# Teaching a Small Binder to Hold a Cyclic Nucleotide-Binding Domain

The target is a cyclic nucleotide-binding domain-containing protein from Actinomycetes, and the chain shown may be one domain of it. Domains of this family are best known for sensing small messengers such as cyclic AMP.

Target sequence: MSEFAHLASLSPAELAALARTGREVSFRTGERVITEGRPAQRCWLIRRGRVRLDVHVPGRCDVVVQTLGHGDLLGWSWLVPPYRWHFGAVADEPVHAIEFDTAALSELADEDPSFGRALTLMLFQALLERLQATRARLLDLYRNPAGGGVEYPCHGGAGQVPR

The binder is an 86-residue helical miniprotein.

Starting binder sequence: DPLEEFYRSAKFMFFKFAIRFERKPPTPETKRIFREFYRKFNELMKKFEEELEEDEDLDEEELVERYMEKLEELFDEDMEQLERAR

Folding the sequences together gives this model.
């Protein structure tokens, strides 16, 4: 993933507006940042550290499905119904991020539709990139059934995270 | 692509400055510093684009390297001013 590629679509004025809704935060190793299904009231830009996304699998655990790091966006679900987080997230090491208030972002988008459009396109691009990575992993599984059996770790467990 | 990387890096540099400016309530001095950074940043980006358009045989990597250096110098200098004003 290119460093902060998602911000490139915003103008300096839009970046300044986005910055007004943000504040610096930190998370300790092992701290849960997002609980799957909770209201998506915040989103983040990761400045340093790794965050692992998880999904609860009944009868198993919170399975790690993706790793996010420097420059990645976290918590984008606030734009679409039902406005809840689709994944959980746990800090895999000390994390420094910029946290944004989604209500403030929504107000900015309402007041400035051009900003709203730019923000939505930025988030759509991030989603598309994650979808492409998931599709590539799925296709690799079809080609290599035995060798493509990468086990998804649970949080707190050792293992590999698929690309 | 050197141009894509340049715009991405420049935008992130601007965003880092804006985040630091918003970290504490603004004062007249910090507002002045941010306005000057904003103006100088846009002026450098405009000059970059003018040079890019003027020369069809331009070495894009060399141009990017020169303007990244200019942007880094601007950032470092104005960030020092911002931090001292806090």
């Amino acid at each position: 993933m290119s460093e902060f590629a998602h911000l490139a679509s915003l103008s300096p004025a839009e970046l300044a507006a986005l910055a007004r809704t943000g504040r610096e935060v930190s998370f300790r190793t092992g701290e849960r940042v997002i609980t799957e299904g909770r209201p998506a009231q915040r989103c983040w830009l990761i400045r340093r550290g790794r965050v692992r996304l998880d999904v609860h699998v009944p009868g198993r655990c919170d399975v790690v499905v993706q790793t996010l790091g420097h420059g990645d966006l976290l918590g984008w679900s606030w734009l679409v119904p039902p406005y809840r987080w689709h994944f959980g997230a746990v800090a895999d090491e000390p994390v420094h991020a910029i946290e944004f208030d989604t209500a403030a972002l929504s107000e900015l988008a309402d007041e400035d539709p051009s900003f709203g459009r730019a923000l939505t396109l930025m988030l759509f691009q991030a989603l598309l990139e994650r979808l492409q990575a998931t599709r590539a992993r799925l296709l690799d599984l079809y080609r290599n059934p035995a060798g493509g059996g990468v086990e998804y770790p649970c949080h707190g467990g050792a293992g590999q995270v698929p690309r | 692509d050197p141009l894509e990387e340049f715009y991405r890096s420049a935008k992130f540099m601007f965003f880092k400055f804006a985040i630091r400016f918003e970290r504490k309530p603004p004062t007249p001095e910090t507002k002045r510093i941010f306005r000057e950074f904003y103006r100088k940043f846009n002026e450098l980006m405009k000059k970059f684009e003018e040079e890019l358009e003027e020369d069809e045989d331009l070495d894009e990597e060399e141009l990017v390297e020169r303007y990244m250096e200019k942007l880094e110098e601007l950032f470092d200098e104005d960030m020092e001013q911002l931090e001292r004003a806090r």

The site lies on the target's first helices and neighbouring strands. Its greasy part includes Phe4, Leu7, Leu15, Leu18, Leu45 and Ile98. Around it sit charged residues: Glu3, Glu24 and Glu129 are acidic, Arg20 and Arg47 basic. In the starting model, the binder's helix 1 lay across this surface, with Phe15 against the leucines, while helix 2 added Phe34, Tyr38 and Phe41 near the target's Pro12 and Ala16.

Every structure here is a computed model, and every verdict on binding was derived from how the modelled interface scored, not from an experiment.

Each variant below was built on the best design so far and compared with it.

## 1. F12E + K16L

Probably, F12E + K16L leaves the binder holding the target more tightly, a plain predicted gain, and this variant became the best design so far. Both positions are on helix 1. Phe12 had rested on the target's Phe4; Glu12 kept that contact but sat near Glu3, a like charge. Lys16 had no steady partner, whereas Leu16 lay against Arg47. Nearby, the binder's Arg20 gained a salt bridge with Glu24, and that pairing of opposite charges may have helped. The two substitutions were not separated.

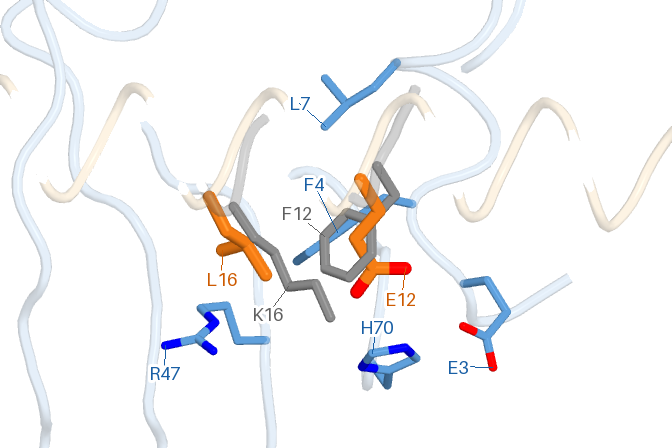
Close-up of F12E and K16L near target residues Glu3, Phe4 and Arg47, with the old side chains gray, the new ones orange and the target's residues blue. In every panel, a dashed line is a polar contact in that particular model; the description keeps to bonds found in a majority of the models.

## 2. E12L + Y38F

Here's what E12L + Y38F does to this binder: it is predicted to lower affinity by a large margin, so the best design so far stayed in place. Glu12 had touched Phe4 with Glu3 close by, and Tyr38, on helix 2, had rested on Pro12. The model gave no reliable placement for this variant, so its new contacts cannot be read. Leucine even removes the like charge near Glu3, so the earlier contacts do not explain the drop.

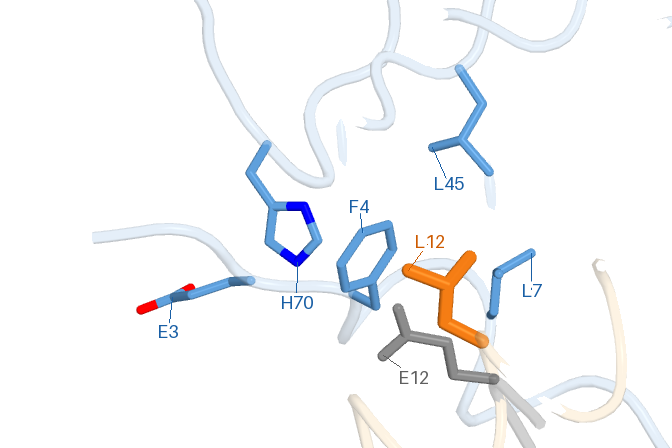
Close-up of E12L, with target residues Glu3, Phe4, Leu7, Leu45 and His70.

## 3. D1S + F14Y + I19V

Comment attached to D1S + F14Y + I19V: it seems to help binding, by a plain predicted step, and the variant became the best design so far. Residue 1 had no steady contact before or after. Tyr14 met Phe4, Leu7 and Leu15, where Phe14 had met Pro12 and Leu15. Val19 kept Ala19 and Ile98 but gave up Gly22 and Glu24. The whole pose shifted: Glu5 gained a hydrogen bond to His70, Tyr7 reached Ser2 and Phe4, and Lys11 lost its hold on Ala8 and Leu10. Tyrosine keeps an aromatic ring for the greasy patch, which may have suited it, but the shift prevents assigning credit.

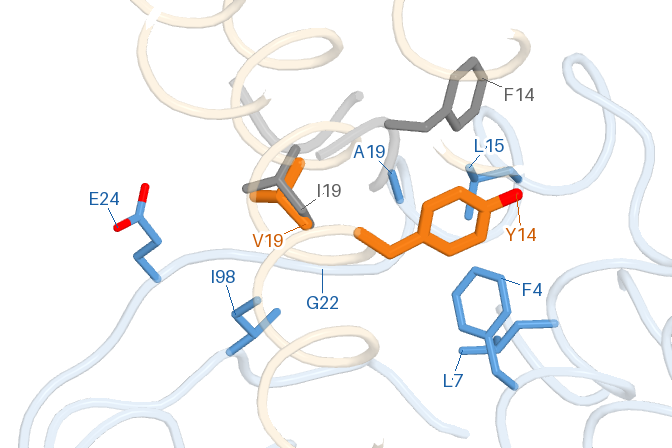
Close-up of I19V and F14Y, with target residues including Phe4, Leu7, Leu15, Ala19 and Ile98.

## 4. E4M + E73A

After E4M + E73A, the binder likely binds far more loosely, and the variant was not carried forward. Glu4, near the start of helix 1, had no steady contact; Met4 rested on Glu129. Position 73, on helix 3, stayed clear of the target throughout. Elsewhere, Tyr14 gained a hydrogen bond to the backbone of Leu7, while Tyr7 lost Phe4 and Lys11 lost both Leu45 and its hydrogen bond to the backbone of Gly71. These mixed changes do not account for so large a predicted fall.

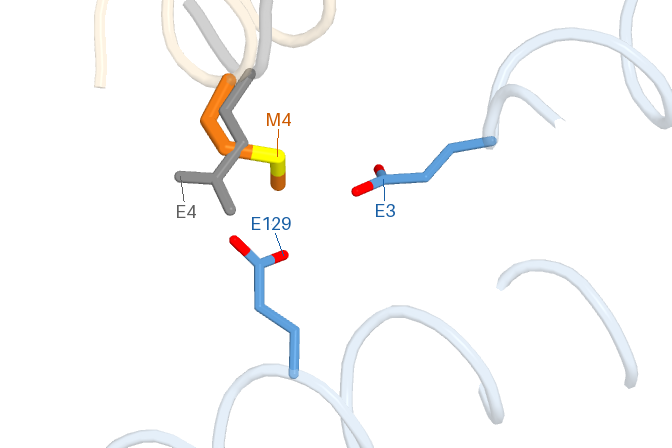
Close-up of E4M, with target residues Glu3 and Glu129.

## 5. P2I + F15L + E22A

Looking at P2I + F15L + E22A, the predicted binding verdict is strongly unfavorable, and the best design so far was kept. Pro2 had no steady contact. Phe15 had sat among Leu7, Leu18, Leu45 and Met122, and Glu22 had lain along Ala16 and Ala19 while forming a salt bridge with the target's Arg20. The new pose was too uncertain to read. Alanine has no charge to offer Arg20, which may be part of the reason, though three substitutions came together.

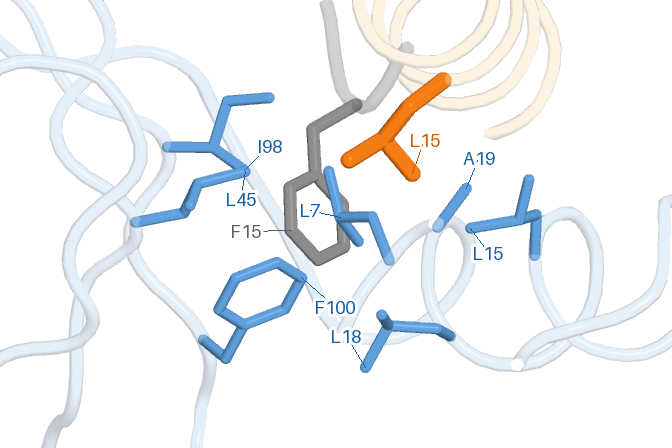
Close-up of F15L, with target residues including Leu7, Leu18, Leu45 and Phe100.

## 6. F15L + F75L

A note on F15L + F75L: this is probably a better binder, by a plain margin, and it became the best design so far. Leu15 kept Leu7, Leu18 and Leu45, losing only Met122. Position 75, on helix 3, had no steady contact either way. Glu4 now lay against Glu129 despite the like charge, and Lys11 met Glu3, while Glu5 lost its bond to His70. Leucine is smaller than phenylalanine but still greasy, which may suit this leucine-rich spot. F15L also appeared in the previous variant, so it was not enough by itself to spoil a design.

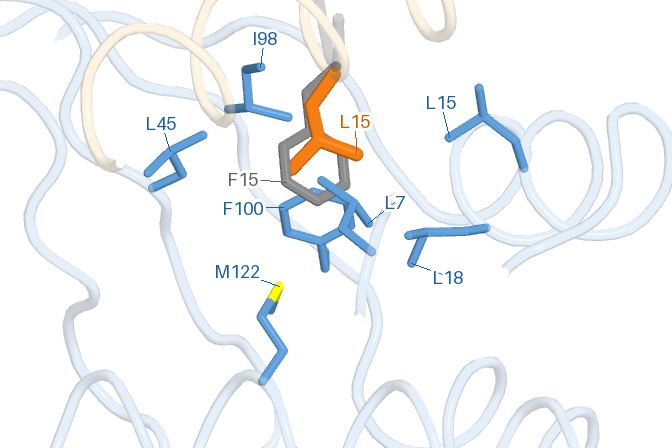
Close-up of F15L, with target residues including Leu7, Leu18, Leu45 and Met122.

## 7. E22W + Y38I + N42A

Probably, E22W + Y38I + N42A leaves the binder holding the target much less tightly, so it was set aside. Glu22 had its salt bridge with Arg20. Tyr38 had a hydrogen bond to the backbone of Leu10 and lay against Ser11, Pro12 and Leu15. Asn42 had only grazed Phe4 and Ala8. No dependable pose emerged. Tryptophan cannot answer Arg20's charge, and isoleucine has no hydroxyl; lost polar contacts may therefore have contributed.

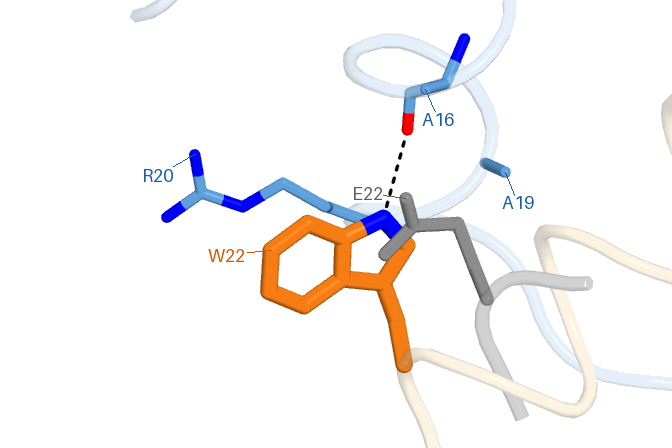
Close-up of E22W, with target residues Ala16, Ala19 and Arg20.

## 8. Y7F + R20V

Here's what Y7F + R20V does to this binder: it is expected to lower affinity greatly, and the best design so far did not change. Tyr7 had rested on Ser2. The binder's Arg20 had formed a salt bridge with Glu24, though near the like-charged Arg47. The variant's own contacts could not be trusted. Valine is uncharged and cannot keep the bridge to Glu24, a likely but unisolated cause.

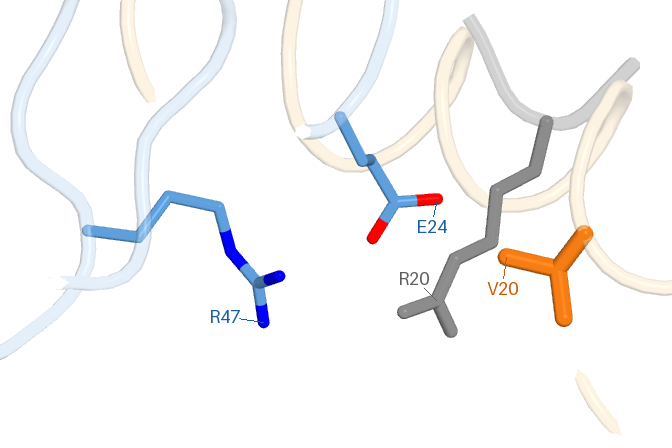
Close-up of R20V, laid onto the earlier design's pose, with target residues Glu24 and Arg47.

## 9. A10P + E12F

Comment attached to A10P + E12F: it seems to hurt binding badly, as modelled, and the variant was dropped. Ala10 had sat on Phe4. Since the pose shift, Glu12 had lain by Leu45 and His70 and formed a salt bridge with Arg47. The new arrangement was left unresolved. Phenylalanine has no charge for Arg47, which may have mattered, but A10P could equally be to blame.

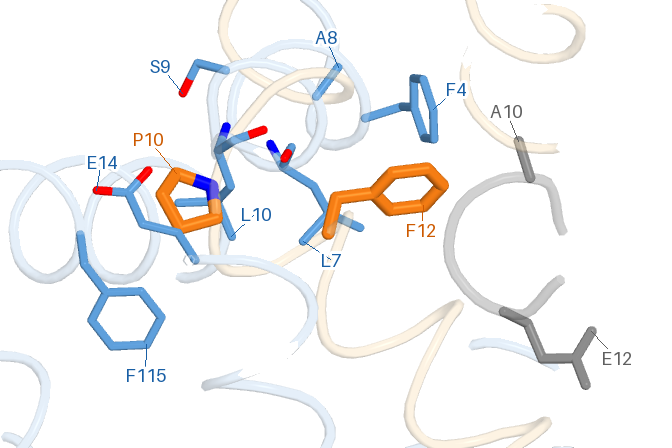
Close-up of E12F and A10P, laid onto the earlier design's pose, with target residues including Phe4, Leu7 and Ala8.

## 10. A10E + L16V

After A10E + L16V, the binder likely binds much more loosely, and the best design so far stood. Ala10 had touched Phe4, and Leu16 had covered parts of Glu24 and Arg47. The variant could not be placed with confidence. A charged glutamate is a poor match for greasy Phe4, which may explain some of the loss; the shorter valine was not tested alone.

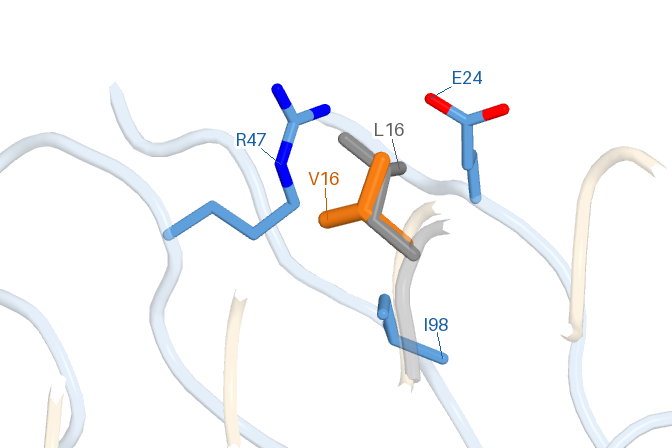
Close-up of L16V, laid onto the earlier design's pose, with target residues Glu24, Arg47 and Ile98.

## 11. E12R + V19S

Looking at E12R + V19S, the predicted verdict is heavily unfavorable, and the variant went no further. Glu12 had paired with Arg47, and Val19 had rested on Ala19 and Ile98. Again, no usable pose came out. Arginine would bring a like charge towards Arg47, a probable factor, though polar serine was introduced alongside it.

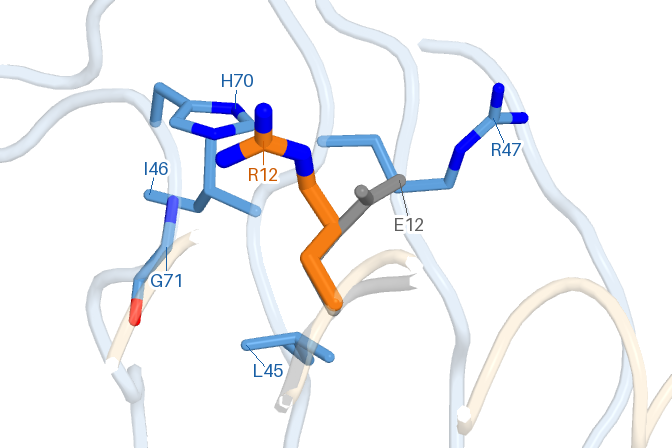
Close-up of E12R, laid onto the earlier design's pose, with target residues including Leu45, Arg47 and His70.

## 12. L15F + A18V

A note on L15F + A18V: this is probably a far worse binder, so the best design so far remained. Leu15 had sat among Leu7, Leu18 and Leu45, and Ala18 had touched the target's Leu15. The model was unsure where the variant sits. Phenylalanine had occupied position 15 in an earlier best design, so the extra bulk of Val18 may have contributed, alone or in combination.

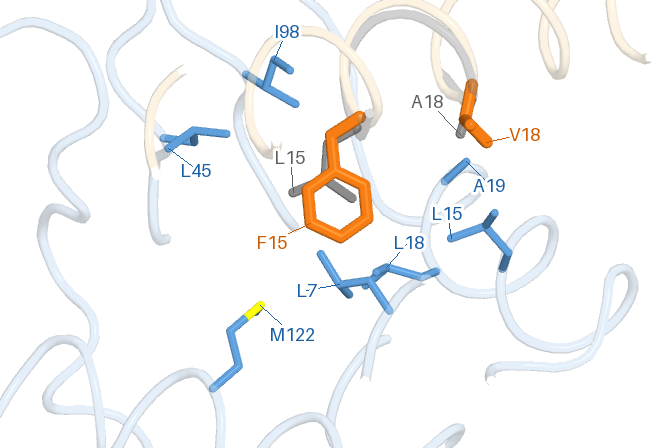
Close-up of L15F and A18V, with target residues including Leu7, Leu15, Leu18 and Leu45.

## 13. E22A + I33V + Y38A

Probably, E22A + I33V + Y38A leaves the binder holding the target far less tightly, and it was not adopted. Glu22 had bridged to Arg20, and Tyr38 had bonded to the backbone of Leu10 and covered Ser11, Pro12 and Leu15. Ile33 had no steady contact. The resulting pose was unreliable. Alanine offers neither glutamate's charge nor tyrosine's ring and hydroxyl, so lost contacts at both sites are a plausible cause.

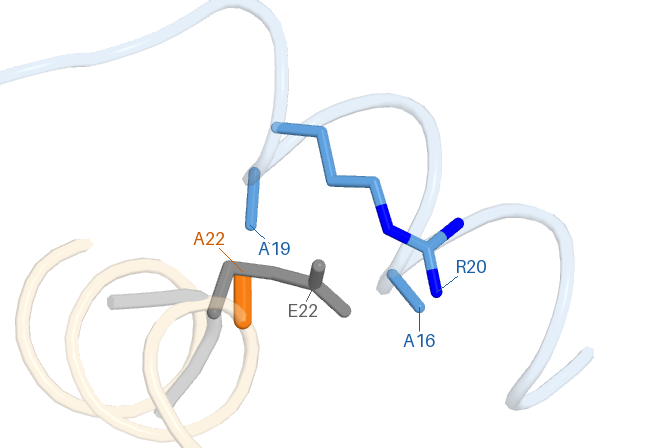
Close-up of E22A, with target residues Ala16, Ala19 and Arg20.

## 14. E12Y + R23Q

Here's what E12Y + R23Q does to this binder: it is predicted to lower affinity sharply, leaving the best design so far unchanged. Tyr12 lay against Leu45, Ile46, Arg47 and Ile98, but the salt bridge with Arg47 was gone. The binder's Arg23 had hydrogen-bonded to the backbone of Gly22 and rested on the target's Arg23; Gln23 only brushed Glu24. Glu49 gained a hydrogen bond to Ser2, while Lys11 lost the Gly71 backbone and Leu16 lost Arg47. More greasy contact apparently did not repay the lost charge pairing.

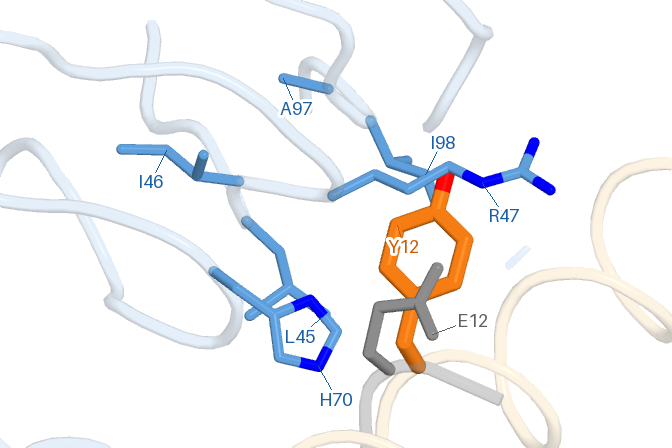
Close-up of E12Y, with target residues including Leu45, Ile46, Arg47 and Ile98.

## 15. E4R + L15T

Comment attached to E4R + L15T: it seems to hurt binding severely, by prediction, and the variant was not kept. Glu4 had rested on Glu129, a like charge, and Leu15 had filled the space by Leu7, Leu18 and Leu45. No clear pose was obtained. Arginine's charge should suit Glu129, so the likelier problem is threonine, smaller and more polar than leucine, in a greasy spot.

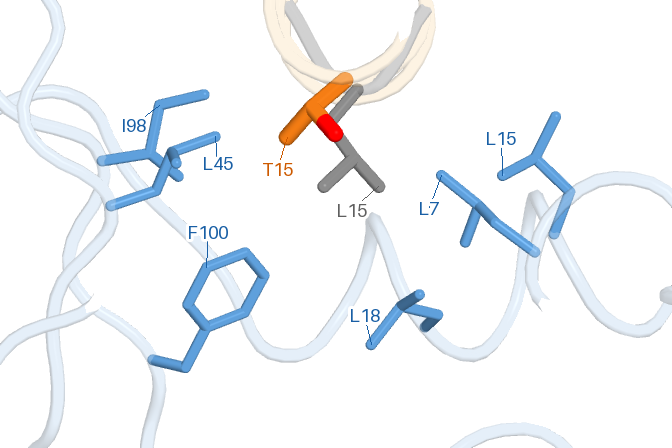
Close-up of L15T, laid onto the earlier design's pose, with target residues including Leu7, Leu18 and Leu45.

## The best design

The overall best was the F15L + F75L variant, which also carried D1S, F12E, F14Y, K16L and I19V. It was predicted to bind far better than the starting design, with a confidently modelled interface.

Final binder sequence: SPLEEFYRSAKEMYLLFAVRFERKPPTPETKRIFREFYRKFNELMKKFEEELEEDEDLDEEELVERYMEKLEELLDEDMEQLERAR

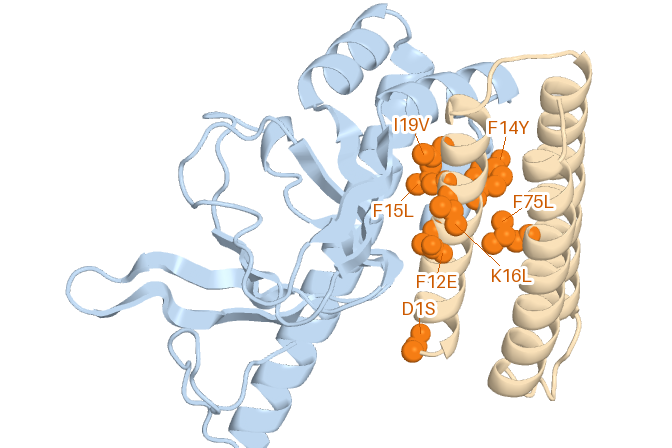
The whole final complex, with the target pale blue, the binder pale orange and the side chains that differ from the start as orange spheres.

## What this target wants from a binder

The predictions favor a first helix that is greasy in the middle and charged at its edges. Position 15 wants a greasy side chain: leucine served well beside Leu7, Leu18 and Leu45, and phenylalanine had worked earlier. Tyr14 and Val19 add to this patch, and Ala10 and Ala18 are small residues that fit close to it.

Charge should be matched to its partner. The models favor an acid at 12 for Arg47, an acid at 22 for Arg20 and a base at 20 for Glu24. All four replacements of Glu12 fared far worse, as did every variant that changed Glu22. On helix 2, Tyr38 appears worth keeping for its ring and its bond to the Leu10 backbone.

It seems wise to avoid losing those charges, putting polar residues in the greasy patch, or altering the small alanines. These cautions remain tentative: every variant combined several substitutions, and many failed without a readable pose.